# Recognizing a mixed polar and hydrophobic surface with a minibinder

The site on this peptidase S24/S26A/S26B/S26C domain-containing protein sets aromatic and sulfur-containing side chains beside charges of both signs. A binder must fit the nonpolar surface while compensating any polar groups it removes from water. All structures and binding outcomes here are computed rather than measured, and may be mistaken.

Target sequence: MQNAIAINQPIKTSQMLFGSDNINDFGNRVQSCRMEGDSMQPTIEPCEVVAFVDCGGRALTSGIYVYTMDAFGRPCLFIKRIEPLADGSLKIISDNHHYETFTLNTDELKDIKIHGRVVASLAVRRFV

Starting 92-residue minibinder: FSKETEEAIENQENLYIYENGTVYIHDDHGKLLGSFPADASDFEAVPNAIELFKDEKGKLVIGQKIRPKTPKIRKKIKKKMIKAIREYLASQ

Backbone model:
Amino acid sequence: MQNAIAINQPIKTSQMLFGSDNINDFGNRVQSCRMEGDSMQPTIEPCEVVAFVDCGGRALTSGIYVYTMDAFGRPCLFIKRIEPLADGSLKIISDNHHYETFTLNTDELKDIKIHGRVVASLAVRRFV
Amino acid sequence: FSKETEEAIENQENLYIYENGTVYIHDDHGKLLGSFPADASDFEAVPNAIELFKDEKGKLVIGQKIRPKTPKIRKKIKKKMIKAIREYLASQ
Repeated sequence: MQNAIAINQPIKTSQMLFGSDNINDFGNRVQSCRMEGDSMQPTIEPCEVVAFVDCGGRALTSGIYVYTMDAFGRPCLFIKRIEPLADGSLKIISDNHHYETFTLNTDELKDIKIHGRVVASLAVRRFV
Repeated sequence: FSKETEEAIENQENLYIYENGTVYIHDDHGKLLGSFPADASDFEAVPNAIELFKDEKGKLVIGQKIRPKTPKIRKKIKKKMIKAIREYLASQ
């Protein structure tokens, strides 16, 4: 009796976005979230799905990152361009110029949780 | 007021409320124009529009984007905005 059971295995976000040939060393830990708001326009449009990989809770290189900060009794999710500075602070940049660039110093960094570095986004056109 | 400030007052597109009930006013380029205390019941939240700011003192704050619920409230808020912006400019 064969015991091969068809397993409902969710398609990994990396397979959806990169195919097997486009995945570098990030593929095992690719997570996804929905872009909320317009702060990264035109780079990431509202309602796009972003793929991000573990970065050890730190933004050590320039790039786009997912982080949260608690407010209104819940975690609030942000997607921003981050540039690390030599003194350990982080320059937070919204690609949408409506939003001002500012810097988080090392004390302020204690109030945020960095979830990963964005490696791709997927445009979603909804019909429902 | 400047053209940017007049547009912000008229369109009311860049209002954010903080957890302490203060409403912050921005222009279309993200420049802080002023703030005023507000009754949260006058506003509806714009879905999925929460943003991280530094306030005028450099303090890290989170704001929920809001808009006035009715045209009557828009008129009331316009008056509050004008007052708050004048006070902010005077403090610069």

Binder strands 5 and 6 lie across the target's Met69, Phe78 and Phe102, with loops reaching toward its Gly37, Phe72 and His98. Each candidate is compared with the baseline, the best design so far.

## The central strands and adjoining loop

When A49Q/I62V is introduced, the predicted complex is tighter. Binder loop residue Gln49 brushes the target's Gly37 and Asp38, where alanine had no steady contact. On strand 6, Val62 keeps isoleucine's contacts with target Met69, Ala71, Phe72 and Phe78 and adds Cys76. Either mutation could be responsible, and both enter the baseline.

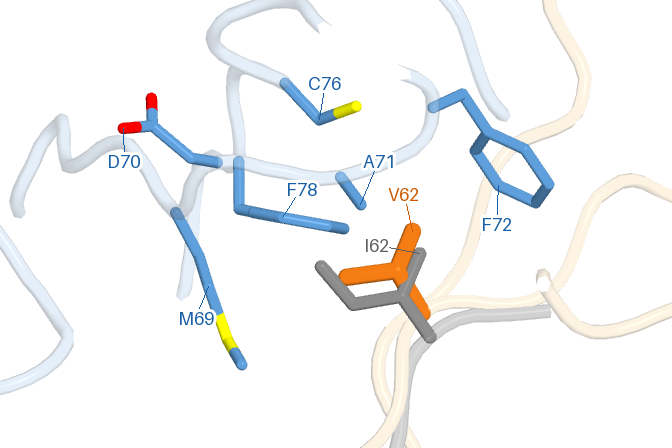
I62V is shown near target Met69, Ala71, Phe72, Cys76 and Phe78, with the old side chain gray, the new one orange and target residues blue. In every panel, a dashed line is a polar contact in that particular model; only those that persist from model to model count as bonds in the text.

N48D/L52P is classed as strongly affinity-enhancing in the prediction. Binder Asp48 gains a salt bridge to target Arg34 and a backbone hydrogen bond to Gly37, despite the like charge of nearby Glu36. On strand 5, Pro52 keeps leucine's contacts with target Phe78 and Phe102 and trades Tyr67 for Lys80. Charge pairing and a compact, rigid ring may both help, and both mutations are carried forward.

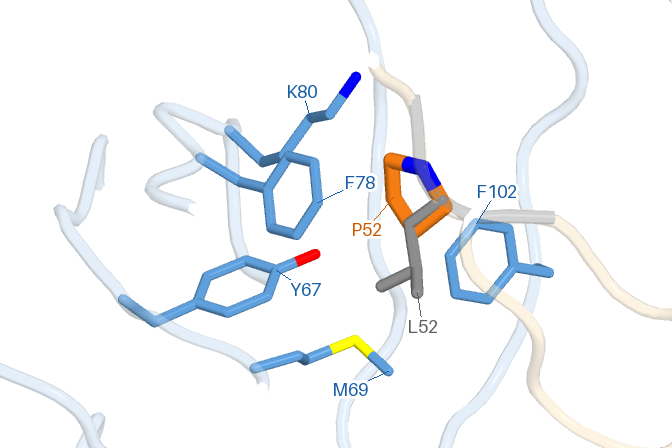
L52P is shown with target Tyr67, Phe78, Lys80 and Phe102.

The P52F form of the binder is predicted to grip far less tightly. Phenylalanine reaches target Tyr67, Met69, Leu104 and Ile112 but gives up Lys80, while binder Leu60 loses target Phe102. The larger ring probably disturbs neighboring packing even as it touches more surface. Pro52 stays.

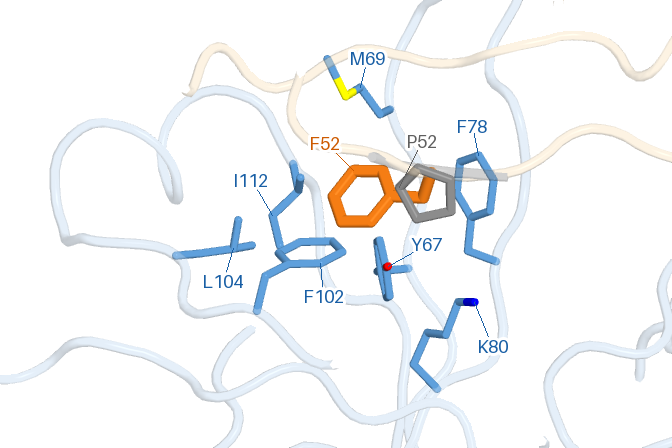
P52F is shown among target Tyr67, Met69, Phe78, Lys80 and Phe102.

When E51D/L60E is introduced into the baseline, predicted binding declines sharply. No reliable pose emerges, so only the old contacts offer clues. Binder Glu51 pairs with target Lys80, which a shorter aspartate may struggle to reach. Binder Leu60 covers target Met69, Phe102 and Leu104, where burying a carboxylate would likely be costly. Neither mutation is kept.

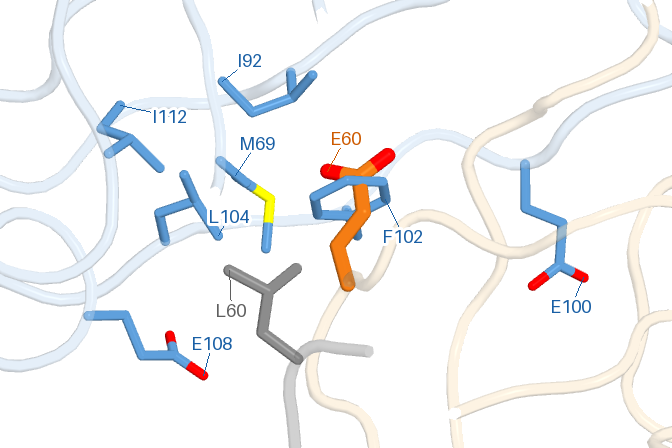
L60E, laid onto the earlier design's pose, is shown near target Met69, Phe102, Leu104 and Glu108.

Should G30R/V62Y be adopted, the target is expected to be held much more weakly. Binder Arg30 gains a salt bridge to target Asp38 and a hydrogen bond to Tyr99, but loses glycine's backbone bond to His98. Binder Tyr62 keeps valine's partners, while neighboring Leu60 loses target Met69. Either loss might outweigh the gains, and the baseline stands.

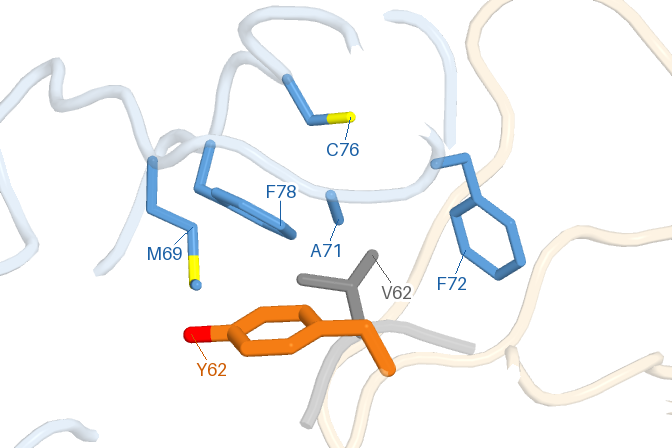
V62Y is shown beside target Met69, Ala71 and Phe78.

With L60R, the modelled complex is far weaker. Arginine exchanges target Met69 for Glu108, and binder Lys54 loses both its contact with target Phe102 and its hydrogen bond to the Thr103 backbone. A long, charged side chain seems ill suited to this nonpolar patch, so leucine remains.

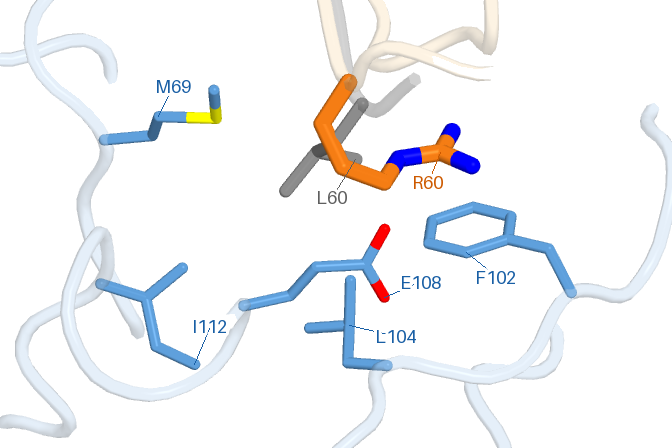
L60R is shown with target Met69, Phe102, Leu104 and Glu108.

## Strand 1 and the contact with target Lys80

The prediction classes I17V/E51P as strongly affinity-reducing, and the candidate cannot be placed with confidence. In the baseline, Ile17 on strand 1 only grazes target Phe72, whereas Glu51 engages target Lys80 and Tyr99. Proline removes the charge and may distort strand 5, though its effect is not isolated. Both mutations are dropped.

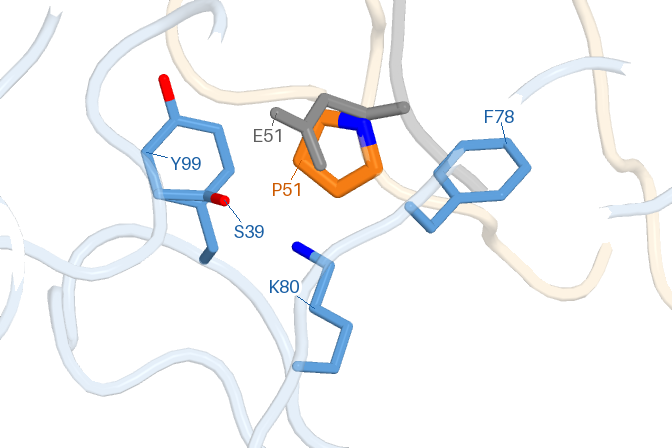
E51P is shown near target Ser39, Phe78, Lys80 and Tyr99.

The Y18N form is predicted to grip the target more tightly. Both tyrosine and asparagine merely skim target Phe72 from strand 1, so local contacts do not explain the gain. Elsewhere, binder Gln49 acquires a hydrogen bond to target Tyr99, possibly an indirect effect. Asn18 joins the baseline.

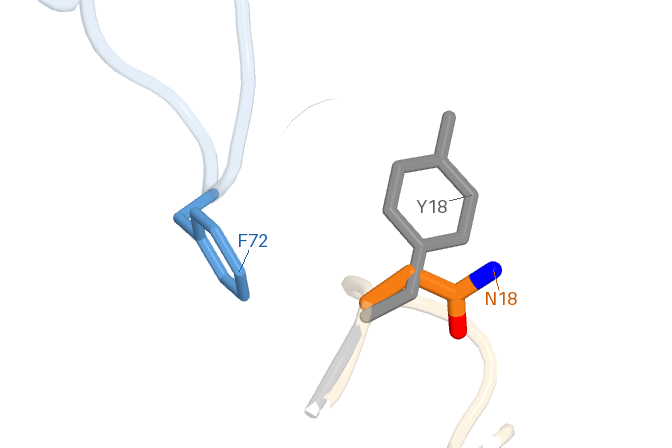
Y18N is shown beside target Phe72.

When E19G/E51A is introduced into this baseline, computed binding declines. Binder loop residue Glu19 had rested against target Ala71 and Phe72 and hydrogen-bonded to the latter's backbone, but glycine scarcely reaches them. Binder Ala51 forfeits the salt bridge to target Lys80. Both truncations plausibly contribute, and neither is retained.

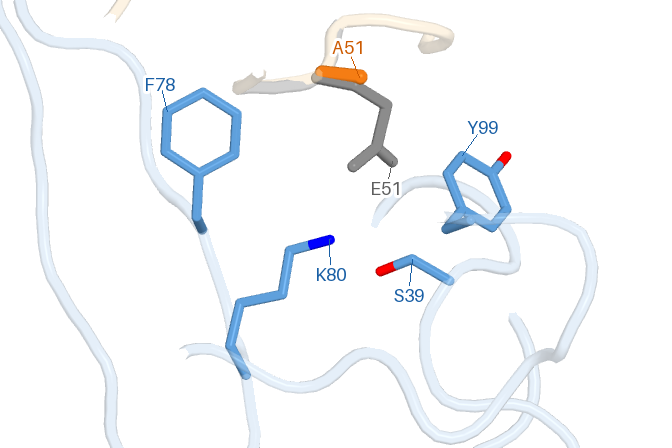
E51A is shown with target Phe78, Lys80 and Tyr99.

## The loop facing target His98 and the nearby strands

Should D28T be adopted, the target is expected to be held about equally tightly. This binder loop position hydrogen-bonds to target His98 through its backbone, which threonine supplies just as aspartate does. The baseline keeps Asp28.

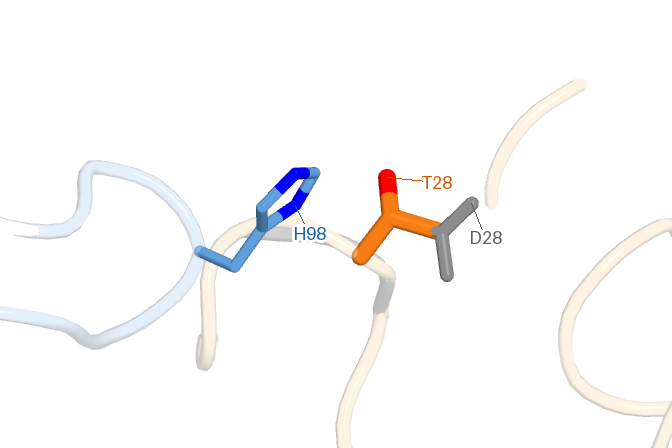
D28T is shown next to target His98.

When H29R/V62I is introduced, the predicted complex is essentially no different. Either side chain at binder position 29 lightly touches the target loop from His97 to Glu100. Binder Ile62, slightly larger but still branched and nonpolar, meets the same target Met69, Ala71 and Phe78 as valine. The baseline is unchanged.

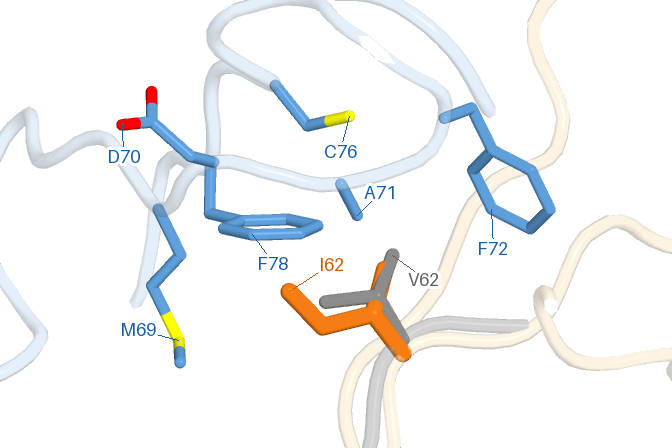
V62I is shown against target Met69, Ala71 and Phe78.

P52L/V62I is computed to be strongly affinity-reducing. Binder Leu52 gains target Tyr67 and Met69 but loses Lys80, while binder Ile62 adds target Cys76. As with P52F, binder Leu60 parts from target Phe102. Since the preceding candidate tolerates V62I, losing proline is the likelier cause. Neither mutation is kept.

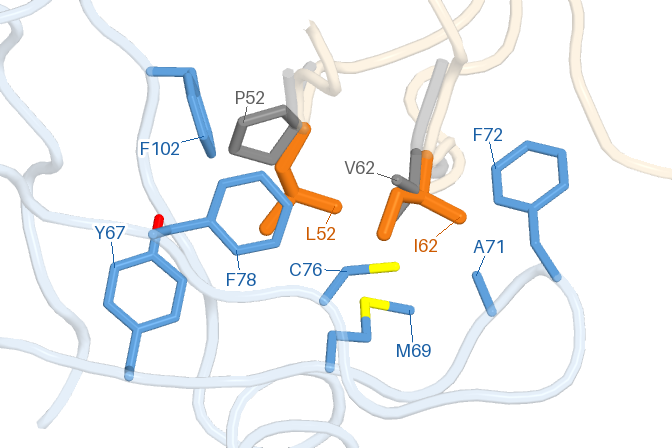
P52L/V62I is shown among target Tyr67, Met69, Cys76, Phe78 and Phe102.

The E51R form is predicted to grip much less tightly. Arginine still lies against target Tyr99 but cannot pair with the positive Lys80. Hydrogen bonds from binder Asp48 and Gln49 to target Gly37 and Tyr99 also disappear, suggesting that charge reversal unsettles the adjoining loop. Glu51 stays.

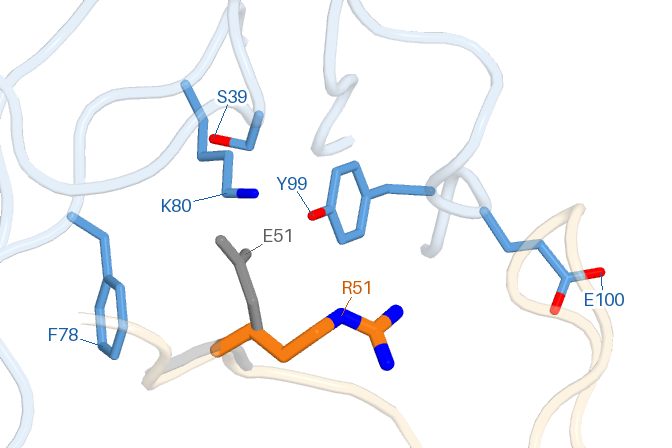
E51R is shown near target Phe78, Lys80 and Tyr99.

When H29R/D48L is introduced into the baseline, predicted binding holds steady. Binder Leu48 leans on target Glu36, giving up the salt bridge to Arg34 and the backbone bond to Gly37. Relief of charge repulsion, or a new backbone bond between binder Arg29 and target Glu100, may compensate. The pair is not carried forward.

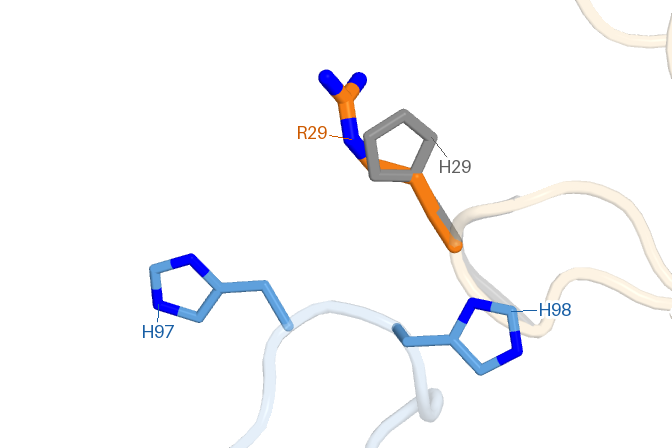
H29R is shown beside target His97 and His98.

With H29D, the target is expected to be held about as tightly as before. Aspartate, like histidine, makes only glancing contact with target His97 through Glu100, so charge seems to matter little here. The binder keeps His29.

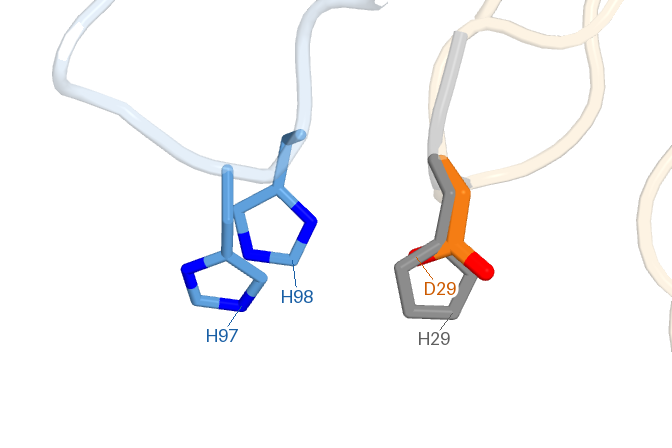
H29D is shown with target His97 and His98.

## The hydrophobic patch and its rim

When P52F/V62F is introduced, the modelled complex is far weaker. Binder Phe52 again loses target Lys80, and binder Phe62 finds no new partners. Binder Ile50 shifts from target Phe78 to Phe72, and binder Leu60 loses target Phe102. The added bulk appears to displace existing packing, and the baseline stands.

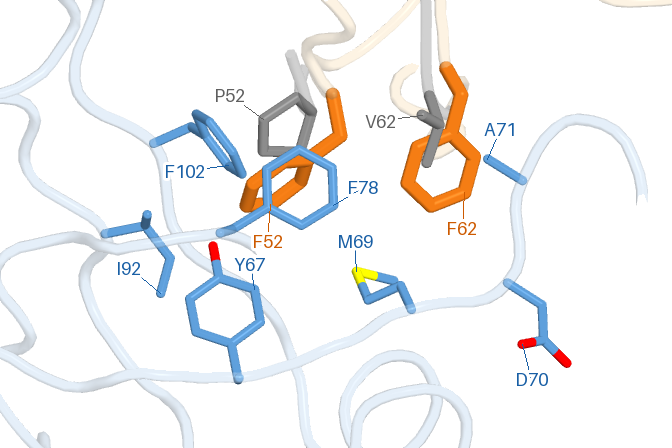
P52F/V62F is shown among target Tyr67, Met69, Ala71, Phe78 and Phe102.

K59G is classed as affinity-neutral in the prediction. This strand 6 position has only marginal contact with target Glu108, before or after. Binder Gln49 loses its hydrogen bond to target Tyr99, which suggests that this bond is dispensable. Lys59 remains in the baseline.

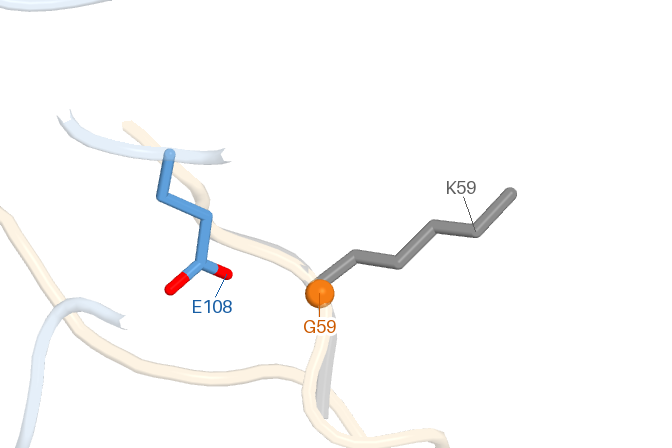
K59G is shown near target Glu108.

The I50H/F53Y form is predicted to grip far less tightly. On strand 5, His50 keeps isoleucine's contacts with target Cys76 and Phe78 and adds Phe72, while either ring at binder position 53 only skims target Phe102. Binder Asp48 and Gln49 lose their hydrogen bonds to target Gly37 and Tyr99. A polar imidazole on a nonpolar surface is a plausible cause, though not an isolated one. Both mutations are set aside.

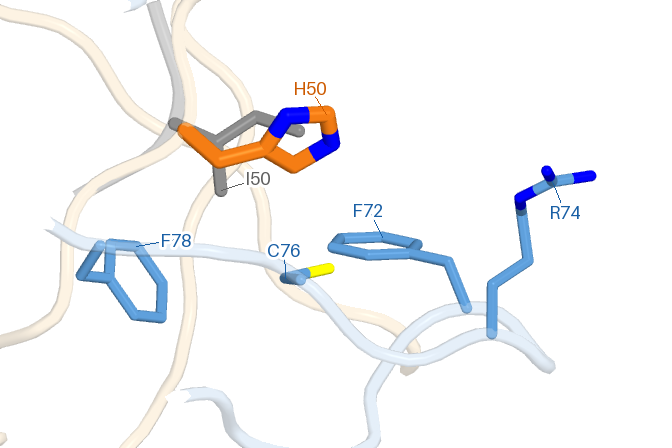
I50H is shown with target Phe72, Arg74, Cys76 and Phe78.

When N18S/D48G is introduced into the baseline, computed binding holds steady. Binder Ser18 stays at the fringe of target Phe72. Binder Gly48 loses the bonds to target Arg34 and Gly37, but also the repulsion from Glu36. New hydrogen bonds from binder Glu19 to the target's Gly73 backbone, and from binder Asp28 to target His98, may help offset the loss. Neither mutation is adopted.

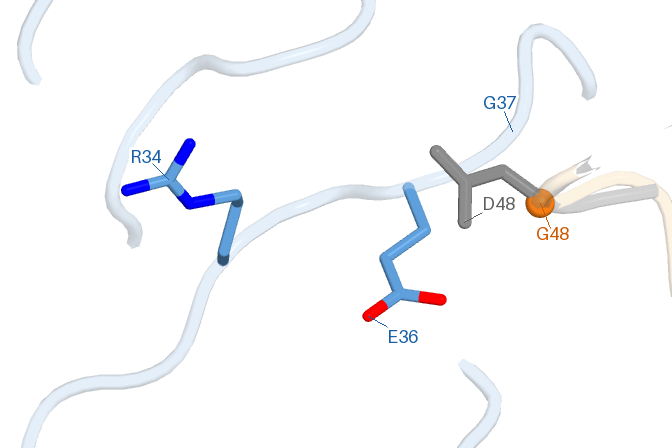
D48G is shown beside target Arg34, Glu36 and Gly37.

## The interface as a whole

The best design in the series carries Y18N/N48D/A49Q/L52P/I62V and is predicted to bind far better than the starting design.

Its sequence: FSKETEEAIENQENLYINENGTVYIHDDHGKLLGSFPADASDFEAVPDQIEPFKDEKGKLVVGQKIRPKTPKIRKKIKKKMIKAIREYLASQ

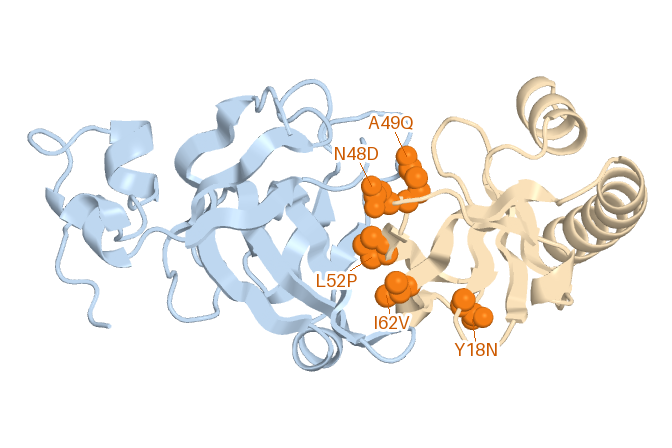
The whole final complex is shown with the target pale blue, the binder pale orange and the side chains that differ from the start as orange spheres.

The predictions favor modestly sized nonpolar side chains over the target's Met69, Cys76, Phe78 and Phe102: isoleucine at binder position 50, proline at 52, leucine at 60, and valine or isoleucine at 62. Beside them, they favor glutamate at 51 to pair with target Lys80. The best design also keeps binder Lys54 paired with target Glu108, binder Glu19 against target Phe72, and the backbone of binder Gly30 bonded to target His98.

The rim appears more permissive. Binder positions 28, 29, 48 and 59 accept the substitutions tried, and a small polar residue is favored over tyrosine at 18. The predictions argue against charge reversal at 51, larger side chains at 52 and charge at 60. Less certainly, because the mutations come in pairs, they also argue against shortening the side chain at 51, a polar residue at 50 and aromatic bulk at 62.